# Design review: a nanobody against chloroplast IF-1

The nanobody covers a beta-sheet face and the adjoining loops of chloroplastic translation initiation factor IF-1 from Magnoliopsida. This surface presents methionine, leucine and isoleucine side chains, with an arginine and a lysine nearby and polar loops at its edges.

Target sequence: MKEQKWIHEGLITESLPNGMFRVRLDNENMILGYVSGRIRRSFIRILPGDRVKIEVSRYDSTKGRIIYRIRNKDSNN

Starting nanobody: EVQLVESGGGTVQPGGSLRLSCEVSGTDVIEAAVGWDRQAPGKQRELVATIFRDGDIFYADSVKGRFAISRDKDKNTVYLEMNNLKPEDTAVYYCDVLYPDRGSGRWKFSWGQGTQVTVSS

A model of the two together, with the target as the first chain:
Amino acid sequence: MKEQKWIHEGLITESLPNGMFRVRLDNENMILGYVSGRIRRSFIRILPGDRVKIEVSRYDSTKGRIIYRIRNKDSNN
Amino acid sequence: EVQLVESGGGTVQPGGSLRLSCEVSGTDVIEAAVGWDRQAPGKQRELVATIFRDGDIFYADSVKGRFAISRDKDKNTVYLEMNNLKPEDTAVYYCDVLYPDRGSGRWKFSWGQGTQVTVSS
């Protein structure tokens, strides 16, 4: 489906306060990630070393919205 | 090659103000995401403020309403105005940039060497 081209997987390299993170995408680009309101409301804690799915902005490739924390380092889960 | 030079740090009393500057060379500040981090001794580094490439601005909750980030494309400089400073704001402040590297085509972070801000009575 068409929207998947904006969804990337990446590794949290640094946790920053207030829901911001430095993320290395699997394509080696660095990006600033912020947690979605859905993740904030779910109280999911994201830590360095976690893998995430990020929706990268179509208008600004330096930022993305973290939409999902991938459990157990499995990139396809 | 990208270089970042911070200035404007110093010692102030609680309630005081400081303005930090970061001169950027090697990339345009309007083509990058630019921001400020800080780290106090024994503490985790934290992102203080960021201007994304599209102009959106993010502030840490601890500084909202007191700090203001801006950029000047003519001087290729990033600023952080810090008002109503508190002892908890004491830290080394680092300018950061997320920019498109010409050689690799990848987006990379770079940081400056930092400028000390001390808030003490």
């Amino acid at each position: 489906m068409k929207e998947q081209k904006w969804i990337h997987e990446g590794l949290i390299t640094e946790s920053l306060p207030n829901g911001m993170f430095r993320v290395r995408l699997d394509n080696e680009n660095m990006i600033l990630g912020y947690v979605s309101g859905r993740i904030r409301r779910s109280f999911i804690r994201i830590l360095p070393g976690d893998r995430v799915k990020i929706e990268v902005s179509r208008y600004d490739s330096t930022k993305g919205r973290i939409i999902y924390r991938i459990r157990n380092k499995d990139s396809n889960n | 090659e990208v270089q970042l030079v911070e200035s404007g740090g110093g010692t102030v009393q609680p309630g005081g103000s400081l303005r930090l500057s970061c001169e950027v060379s090697g990339t345009d500040v309007i083509e990058a995401a630019v921001g400020w981090d800080r780290q106090a001794p024994g503490k985790q580094r934290e992102l203080v403020a960021t201007i994304f490439r599209d102009g959106d601005i993010f502030y840490a909750d601890s500084v909202k309403g007191r700090f203001a980030i801006s950029r000047d494309k003519d001087k290729n400089t990033v600023y952080l105005e810090m008002n109503n400073l508190k002892p908890e704001d004491t830290a080394v402040y680092y300018c950061d940039v997320l920019y498109p590297d010409r050689g690799s085509g990848r987006w990379k972070f770079s940081w400056g060497q930092g400028t000390q801000v001390t808030v003490s009575s």

Numbering is sequential along each chain and follows no antibody scheme. Initially, the binder's CDR2 lies over target M20, L32, D60 and K63, CDR3 follows target E28 to L32, and framework residues reach target L16 and R22. All structures and outcomes here come from computation, with no experimental measurement. Each round mutates the working design, the best so far, and is compared with it.

## 1. F52R

Binder F52, in CDR2, rests against target M20, L32 and K63. With arginine there, the nanobody is predicted to bind more weakly, and F52 stays. No reliable pose emerges, but a positive charge probably suits neither the hydrophobic patch nor the neighboring lysine.

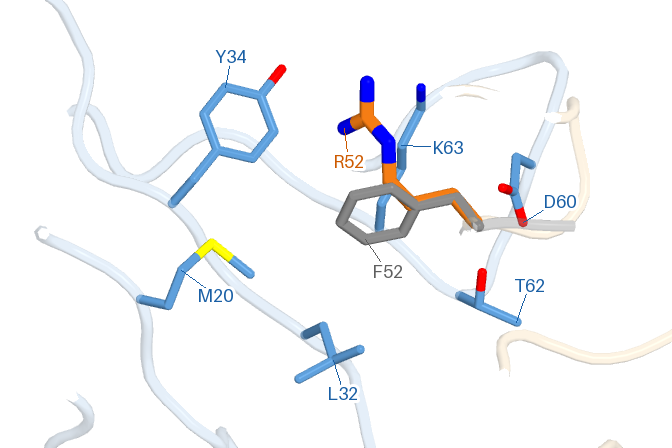
F52R is overlaid on the earlier pose, with the old side chain gray, the new one orange, and target residues including M20, L32 and K63 blue. Dashes in these pictures mark polar contacts in a single prediction; some don't hold up in repeat predictions, and the text doesn't count them.

## 2. D54F

Binder D54, in CDR2, forms a salt bridge with target K63 and hydrogen-bonds through its backbone to target D60, despite their like charges. Phenylalanine underperforms in silico and is dropped. Its placement is uncertain, though a bulky nonpolar ring plausibly fits this charged edge poorly.

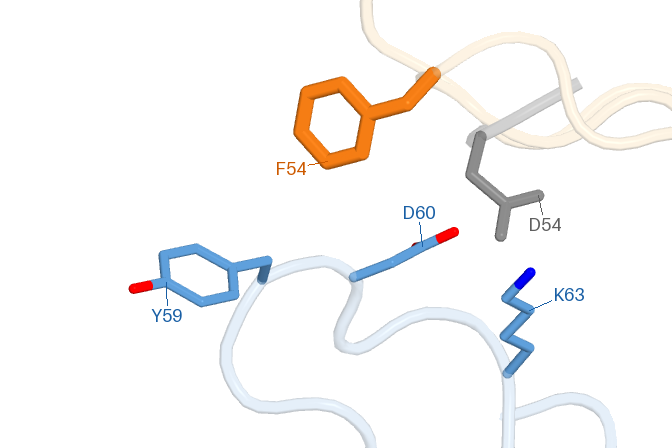
D54F is shown beside target Y59, D60 and K63.

## 3. R53Q

Binder R53, in CDR2, only grazes target D60, S61 and T62. The glutamine variant is far superior by the score and becomes the working design.

Q53 lies against target D60 and T62, hydrogen-bonds to both through its backbone, and bonds to the backbone of target S61. Binder D61 also gains a hydrogen bond to target N18. The shorter, neutral side chain seems to let CDR2 settle against the loop.

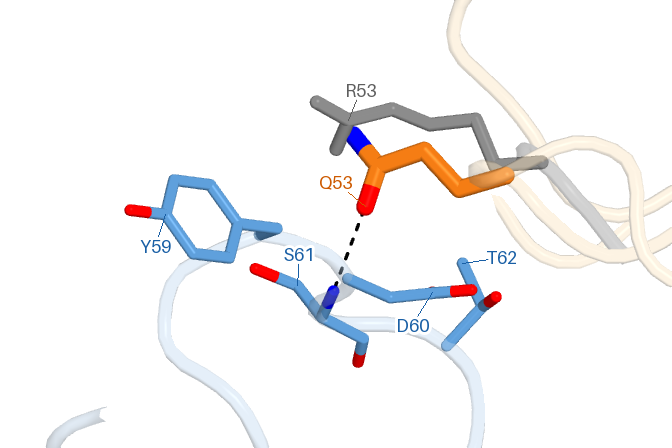
R53Q faces the target loop from Y59 to T62.

## 4. A33S/F52D/W107H

Binder A33, in CDR1, touches target T62, and binder F52 covers target L32. In CDR3, W107 contacts target N29, S61 and T62 and pairs backbones with target M30. The triple mutant is far less likely to bind, by the model, and is set aside. It has no dependable pose. Aspartate on a hydrophobic patch is a plausible cost, but the mutations cannot be separated.

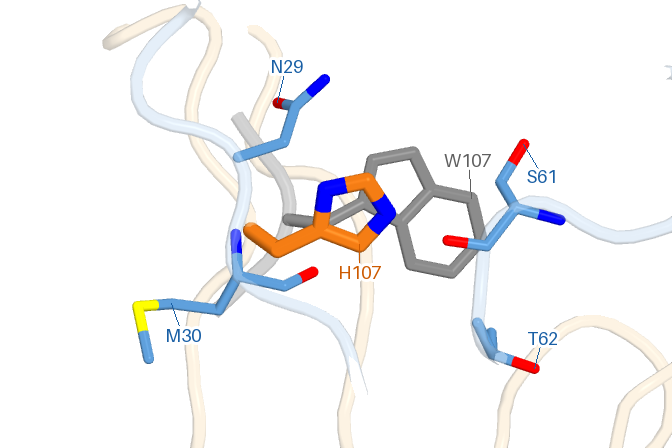
W107H is overlaid on the earlier pose near target N29, M30, S61 and T62.

## 5. A33I/F52Y/L98Y

These mutations enlarge binder A33, next to target T62; binder F52, over target L32; and CDR3 residue L98, against target M30, I31 and T62. The variant underperforms by a wide margin in silico and is discarded. The model cannot place it with confidence, so crowding is only a possible explanation.

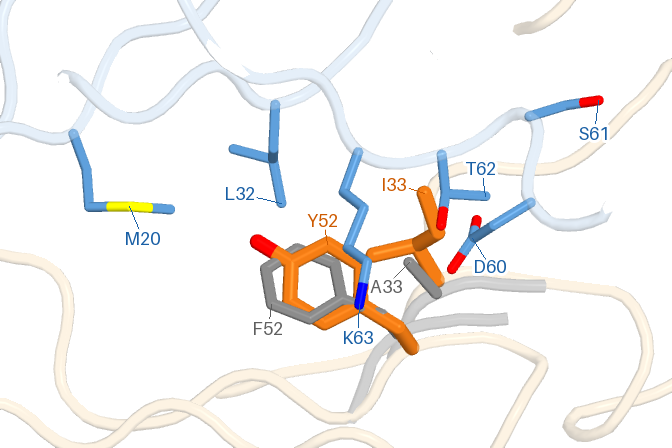
F52Y and A33I are overlaid on the earlier pose near target M20, L32, T62 and K63.

## 6. A33Q/D56G/G105E

Binder A33 meets target T62, D56 in CDR2 forms a salt bridge with target K63, and G105 in CDR3 brushes target N29. This combination is predicted to bind much more weakly and is not kept. No trustworthy pose results. Removing the salt bridge or enlarging either small residue could be responsible.

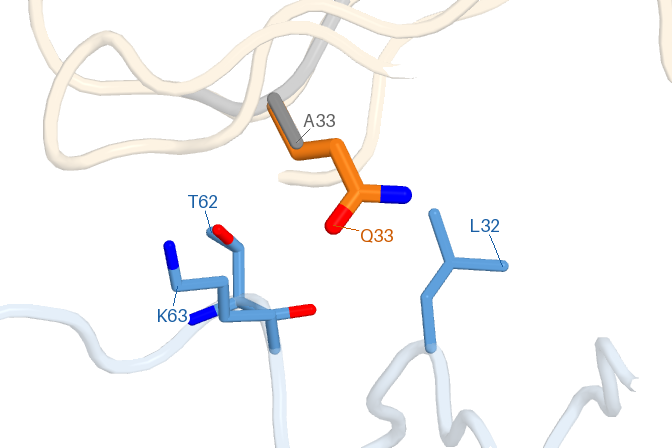
A33Q is overlaid on the earlier pose beside target L32, T62 and K63.

## 7. W107R

Binder W107 lies against target N29, S61 and T62, while its backbone hydrogen-bonds to target N29 and M30. Arginine is inferior by the score, so the working design is unchanged.

R107 preserves the backbone bonds and the T62 contact, and adds a hydrogen bond to target S61. However, packing against target N29 and S61 disappears, and binder Q53 loses its packing against target D60 and its bond to target S61. Those losses may outweigh the gain.

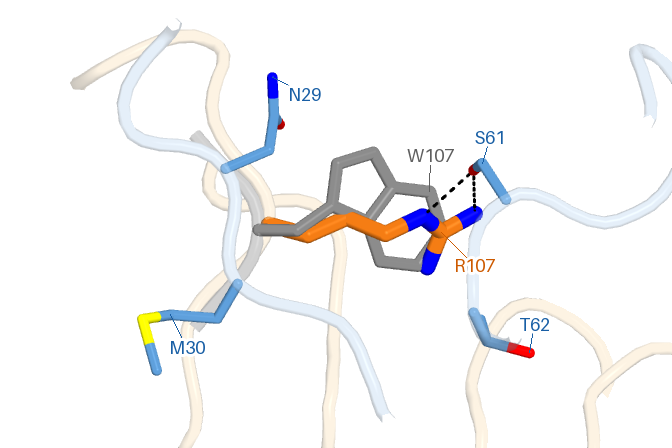
W107R appears with target N29, M30, S61 and T62.

## 8. F109W

Binder F109, in CDR3, covers target R22, M30 and L32. With tryptophan, the nanobody is predicted to bind more tightly, and the mutation is carried forward. W109 retains those partners and reaches target I31, while binder framework residue L47 gains contact with target L32. The larger ring probably covers the hydrophobic strand more completely.

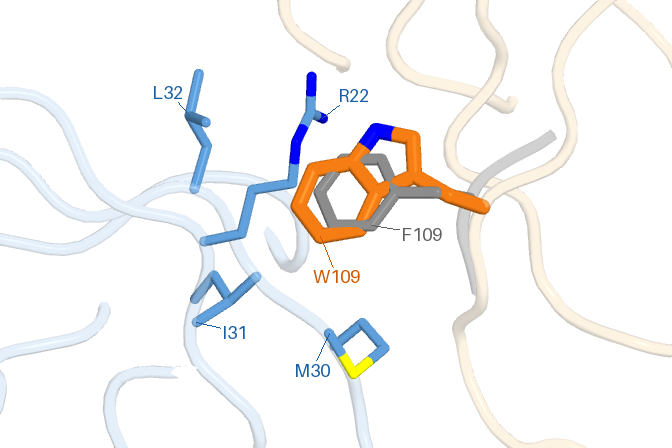
F109W is shown against target R22, M30, I31 and L32.

## 9. Q53R/P100L/D101S

Binder Q53 engages target D60, S61 and T62, whereas P100 and D101 in CDR3 have no lasting target contact. The variant is far inferior by the score and is dropped. R53 touches target D60 and T62 and bonds through its backbone to D60, but lacks glutamine's bonds to S61 and T62. Binder L100 and S101 make no steady contact. Round 3 makes the reversion a likely contributor, although it is not isolated here.

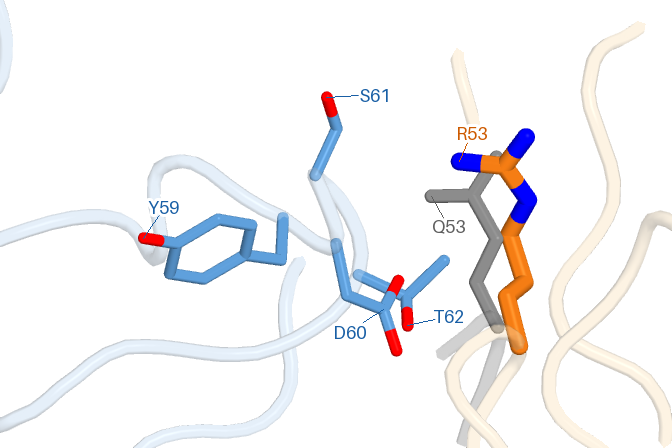
Q53R sits beside target Y59, D60, S61 and T62.

## 10. F52W/D54E/W107R

In the working design, F52 touches target L32 and K63, D54 pairs with target K63 close to target D60, and W107 spans target N29, M30, S61 and T62. Together the mutations outperform that design in silico, and all are kept.

Binder W52 contacts target M20, L32, T62 and K63 and hydrogen-bonds to the backbones of L32 and T62. Binder E54 loses both the salt bridge and the close like-charge approach to target D60. Binder R107 repeats its round 7 pattern, including the losses at Q53. Because W107R alone underperforms, the benefit probably comes from CDR2, through the broader ring, reduced repulsion or both.

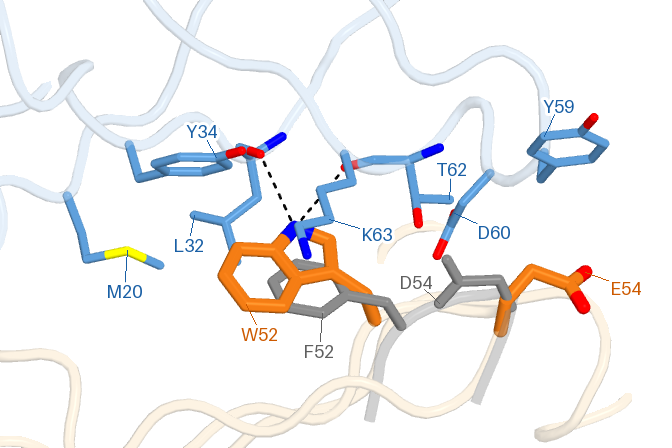
F52W and D54E are shown among target M20, L32, D60, T62 and K63.

## 11. W52T

Binder W52 spans target M20, L32, T62 and K63. Threonine makes the nanobody far less likely to bind, by the model, and tryptophan stays.

T52 touches target K63 and hydrogen-bonds to target D60 but leaves the hydrophobic patch. Binder F58 and D61 lose contacts with target N18, binder Q53 loses its bond to target D60, and binder D56 comes close to that same acid. Threonine appears too small to keep CDR2 seated.

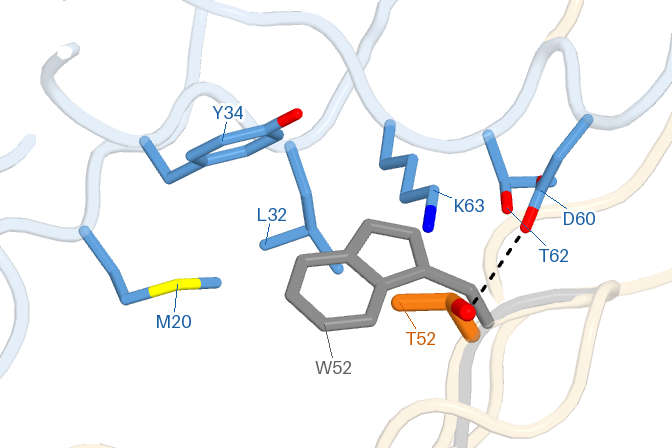
W52T appears with target M20, L32, D60, T62 and K63.

## 12. I30R/P100L/R106H

Binder I30 in CDR1 and P100 in CDR3 have no persistent target contact, while R106 in CDR3 leans on target E28. The variant is superior by the score and becomes the working design. H106 touches target N29 as well as E28, but binder R30 and L100 gain no steady partner. The added contact may help, though the contacts do not establish which mutation matters.

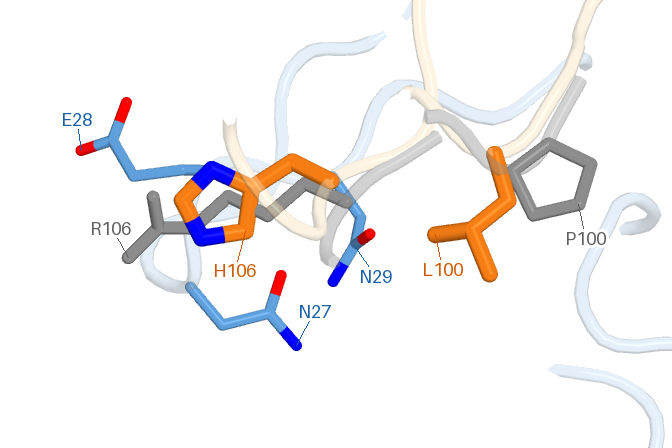
R106H and P100L are shown with target N27, E28 and N29.

## 13. W109M

Binder W109 lies across target R22, M30, I31 and L32. The methionine variant is predicted to bind far more weakly and is rejected. It yields no reliable pose. Since phenylalanine is tolerated here and tryptophan preferred, the site seems to need a broad, flat ring as well as hydrophobicity.

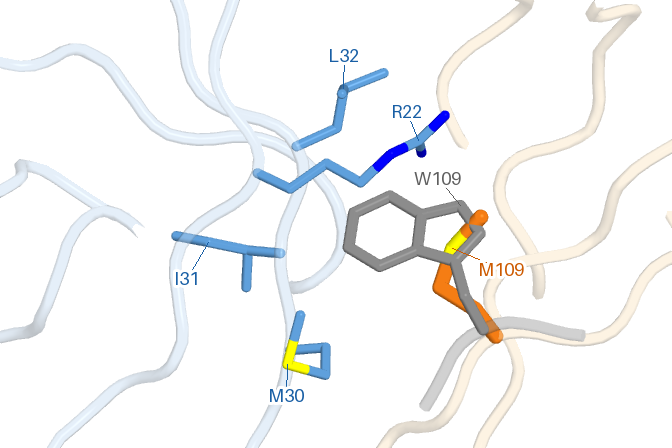
W109M is drawn beside target R22, M30, I31 and L32.

## 14. R107Y

Binder R107 hydrogen-bonds to target N29, M30 and S61 and touches target T62. Tyrosine underperforms badly in silico, so arginine remains. With the pose unresolved, contacts offer no explanation. Tryptophan's earlier fit suggests that shape or hydrogen-bond geometry matters more here than aromatic character.

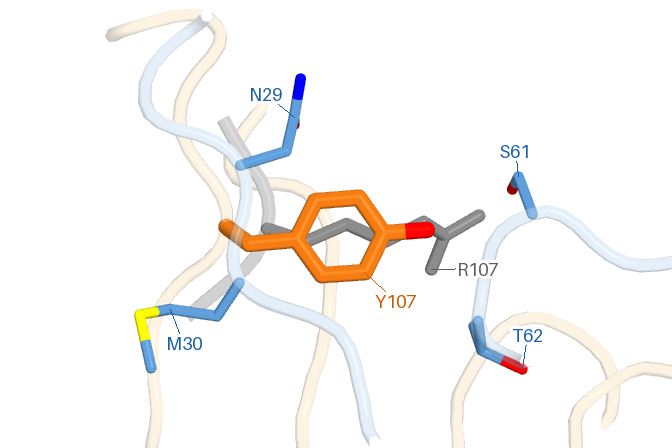
R107Y is overlaid on the earlier pose near target N29, M30, S61 and T62.

## 15. F58W/H106N/K108R

Binder F58, in CDR2, rests on target N18 and M20. In CDR3, H106 meets target E28 and N29, and K108 skims target M30. By the model, this variant is less likely to bind, and it is not retained. Binder W58 adds contact with target P17, while N106 and R108 keep their predecessors' partners. The contacts do not account for the decline.

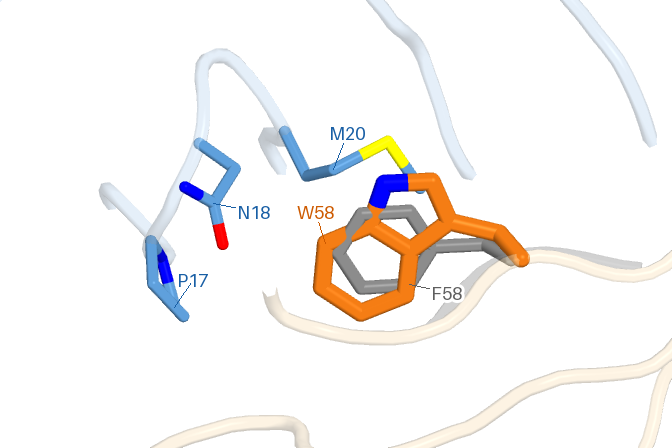
F58W is shown with target P17, N18 and M20.

## 16. T50L/H106L/R107S

Binder T50, in CDR2, touches target L32. Binder H106 and R107 follow target E28 to M30, with R107 also reaching target S61 and T62. The combination is far inferior by the score and is discarded. No convincing pose is found. Crowding at position 50 or lost polar contacts in CDR3 could contribute.

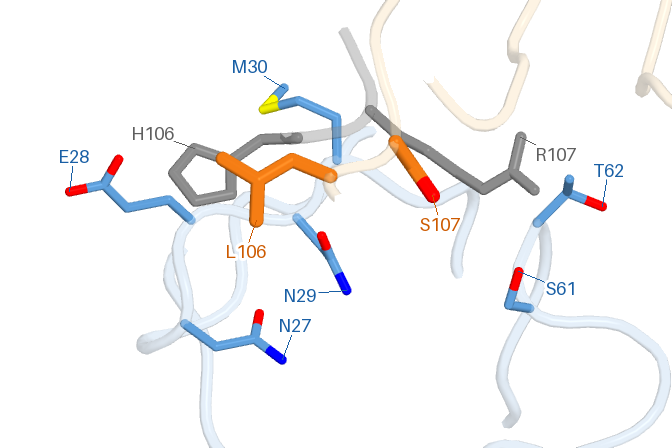
R107S and H106L appear near target E28, N29, M30, S61 and T62.

## 17. T50I/W52F/F58P

Within CDR2, T50 touches target L32, W52 spans target M20, L32, T62 and K63, and F58 covers target N18 and M20. The mutant is predicted to bind much more weakly, and the working design stands.

Binder I50 still meets target L32, but binder F52 reaches only target L32 and K63, and binder P58 makes no steady contact. Binder Q53 releases target T62, and binder D61 loses its backbone bond to target N18. Binder E54 gains a salt bridge to target K63 but nears the like charge of target D60, as binder R45 does with target R22. Uncovering target M20 may unsettle the wider interface.

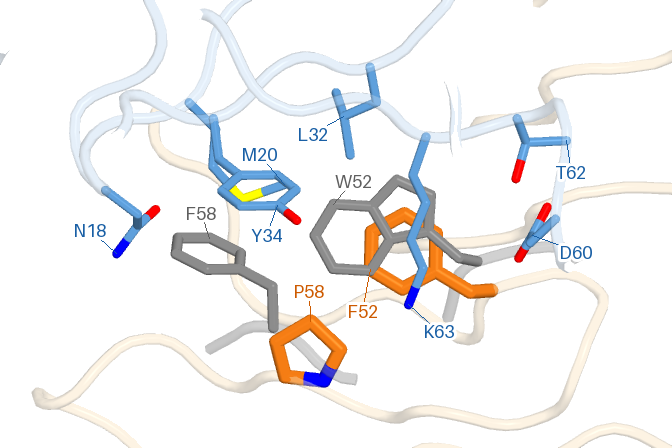
W52F and F58P are shown with target N18, M20, L32, T62 and K63.

## The final design and what this target favors

The best design comes from round 12 and carries I30R/F52W/R53Q/D54E/P100L/R106H/W107R/F109W. It is far superior to the starting nanobody by the score, and its interface is predicted with confidence.

Final nanobody: EVQLVESGGGTVQPGGSLRLSCEVSGTDVREAAVGWDRQAPGKQRELVATIWQEGDIFYADSVKGRFAISRDKDKNTVYLEMNNLKPEDTAVYYCDVLYLDRGSGHRKWSWGQGTQVTVSS

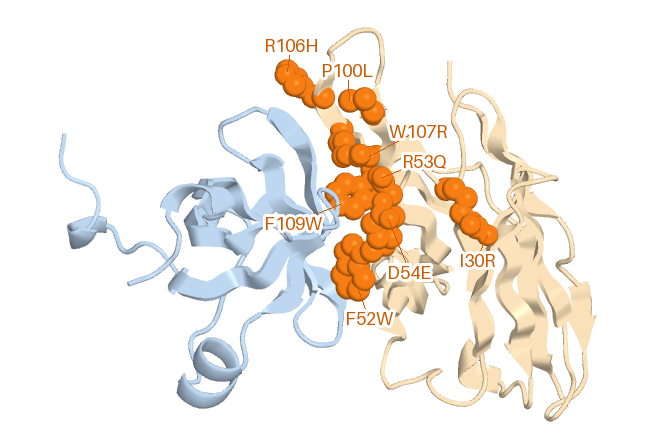
The whole final complex shows the target in pale blue and the binder in pale orange, with side chains that differ from the start as orange spheres.

The predictions favor broad aromatic side chains over the target's hydrophobic strands. Tryptophan at binder position 109 covers target M30 to L32, and tryptophan at 52 combines packing against target M20 and L32 with hydrogen bonding to the target backbone. Binder F58 and L98 extend this coverage, though neither is tested alone.

At the edges, the predictions favor polar partners. Glutamine at binder position 53 has the clearest support, and aspartate at 54 is preferred to phenylalanine, with glutamate accepted in combination. Binder position 107 pairs its backbone with target M30 as either tryptophan or arginine, with tryptophan ahead in the direct comparison. The final model also retains salt bridges from binder D37 to target R22 and from binder D56 to target K63.

The substitutions to avoid in the binder, by these predictions, are arginine or threonine at 52, arginine at 53, phenylalanine at 54, tyrosine at 107 and methionine at 109. Keeping alanine at 33 is prudent, although its replacements appear only alongside other mutations.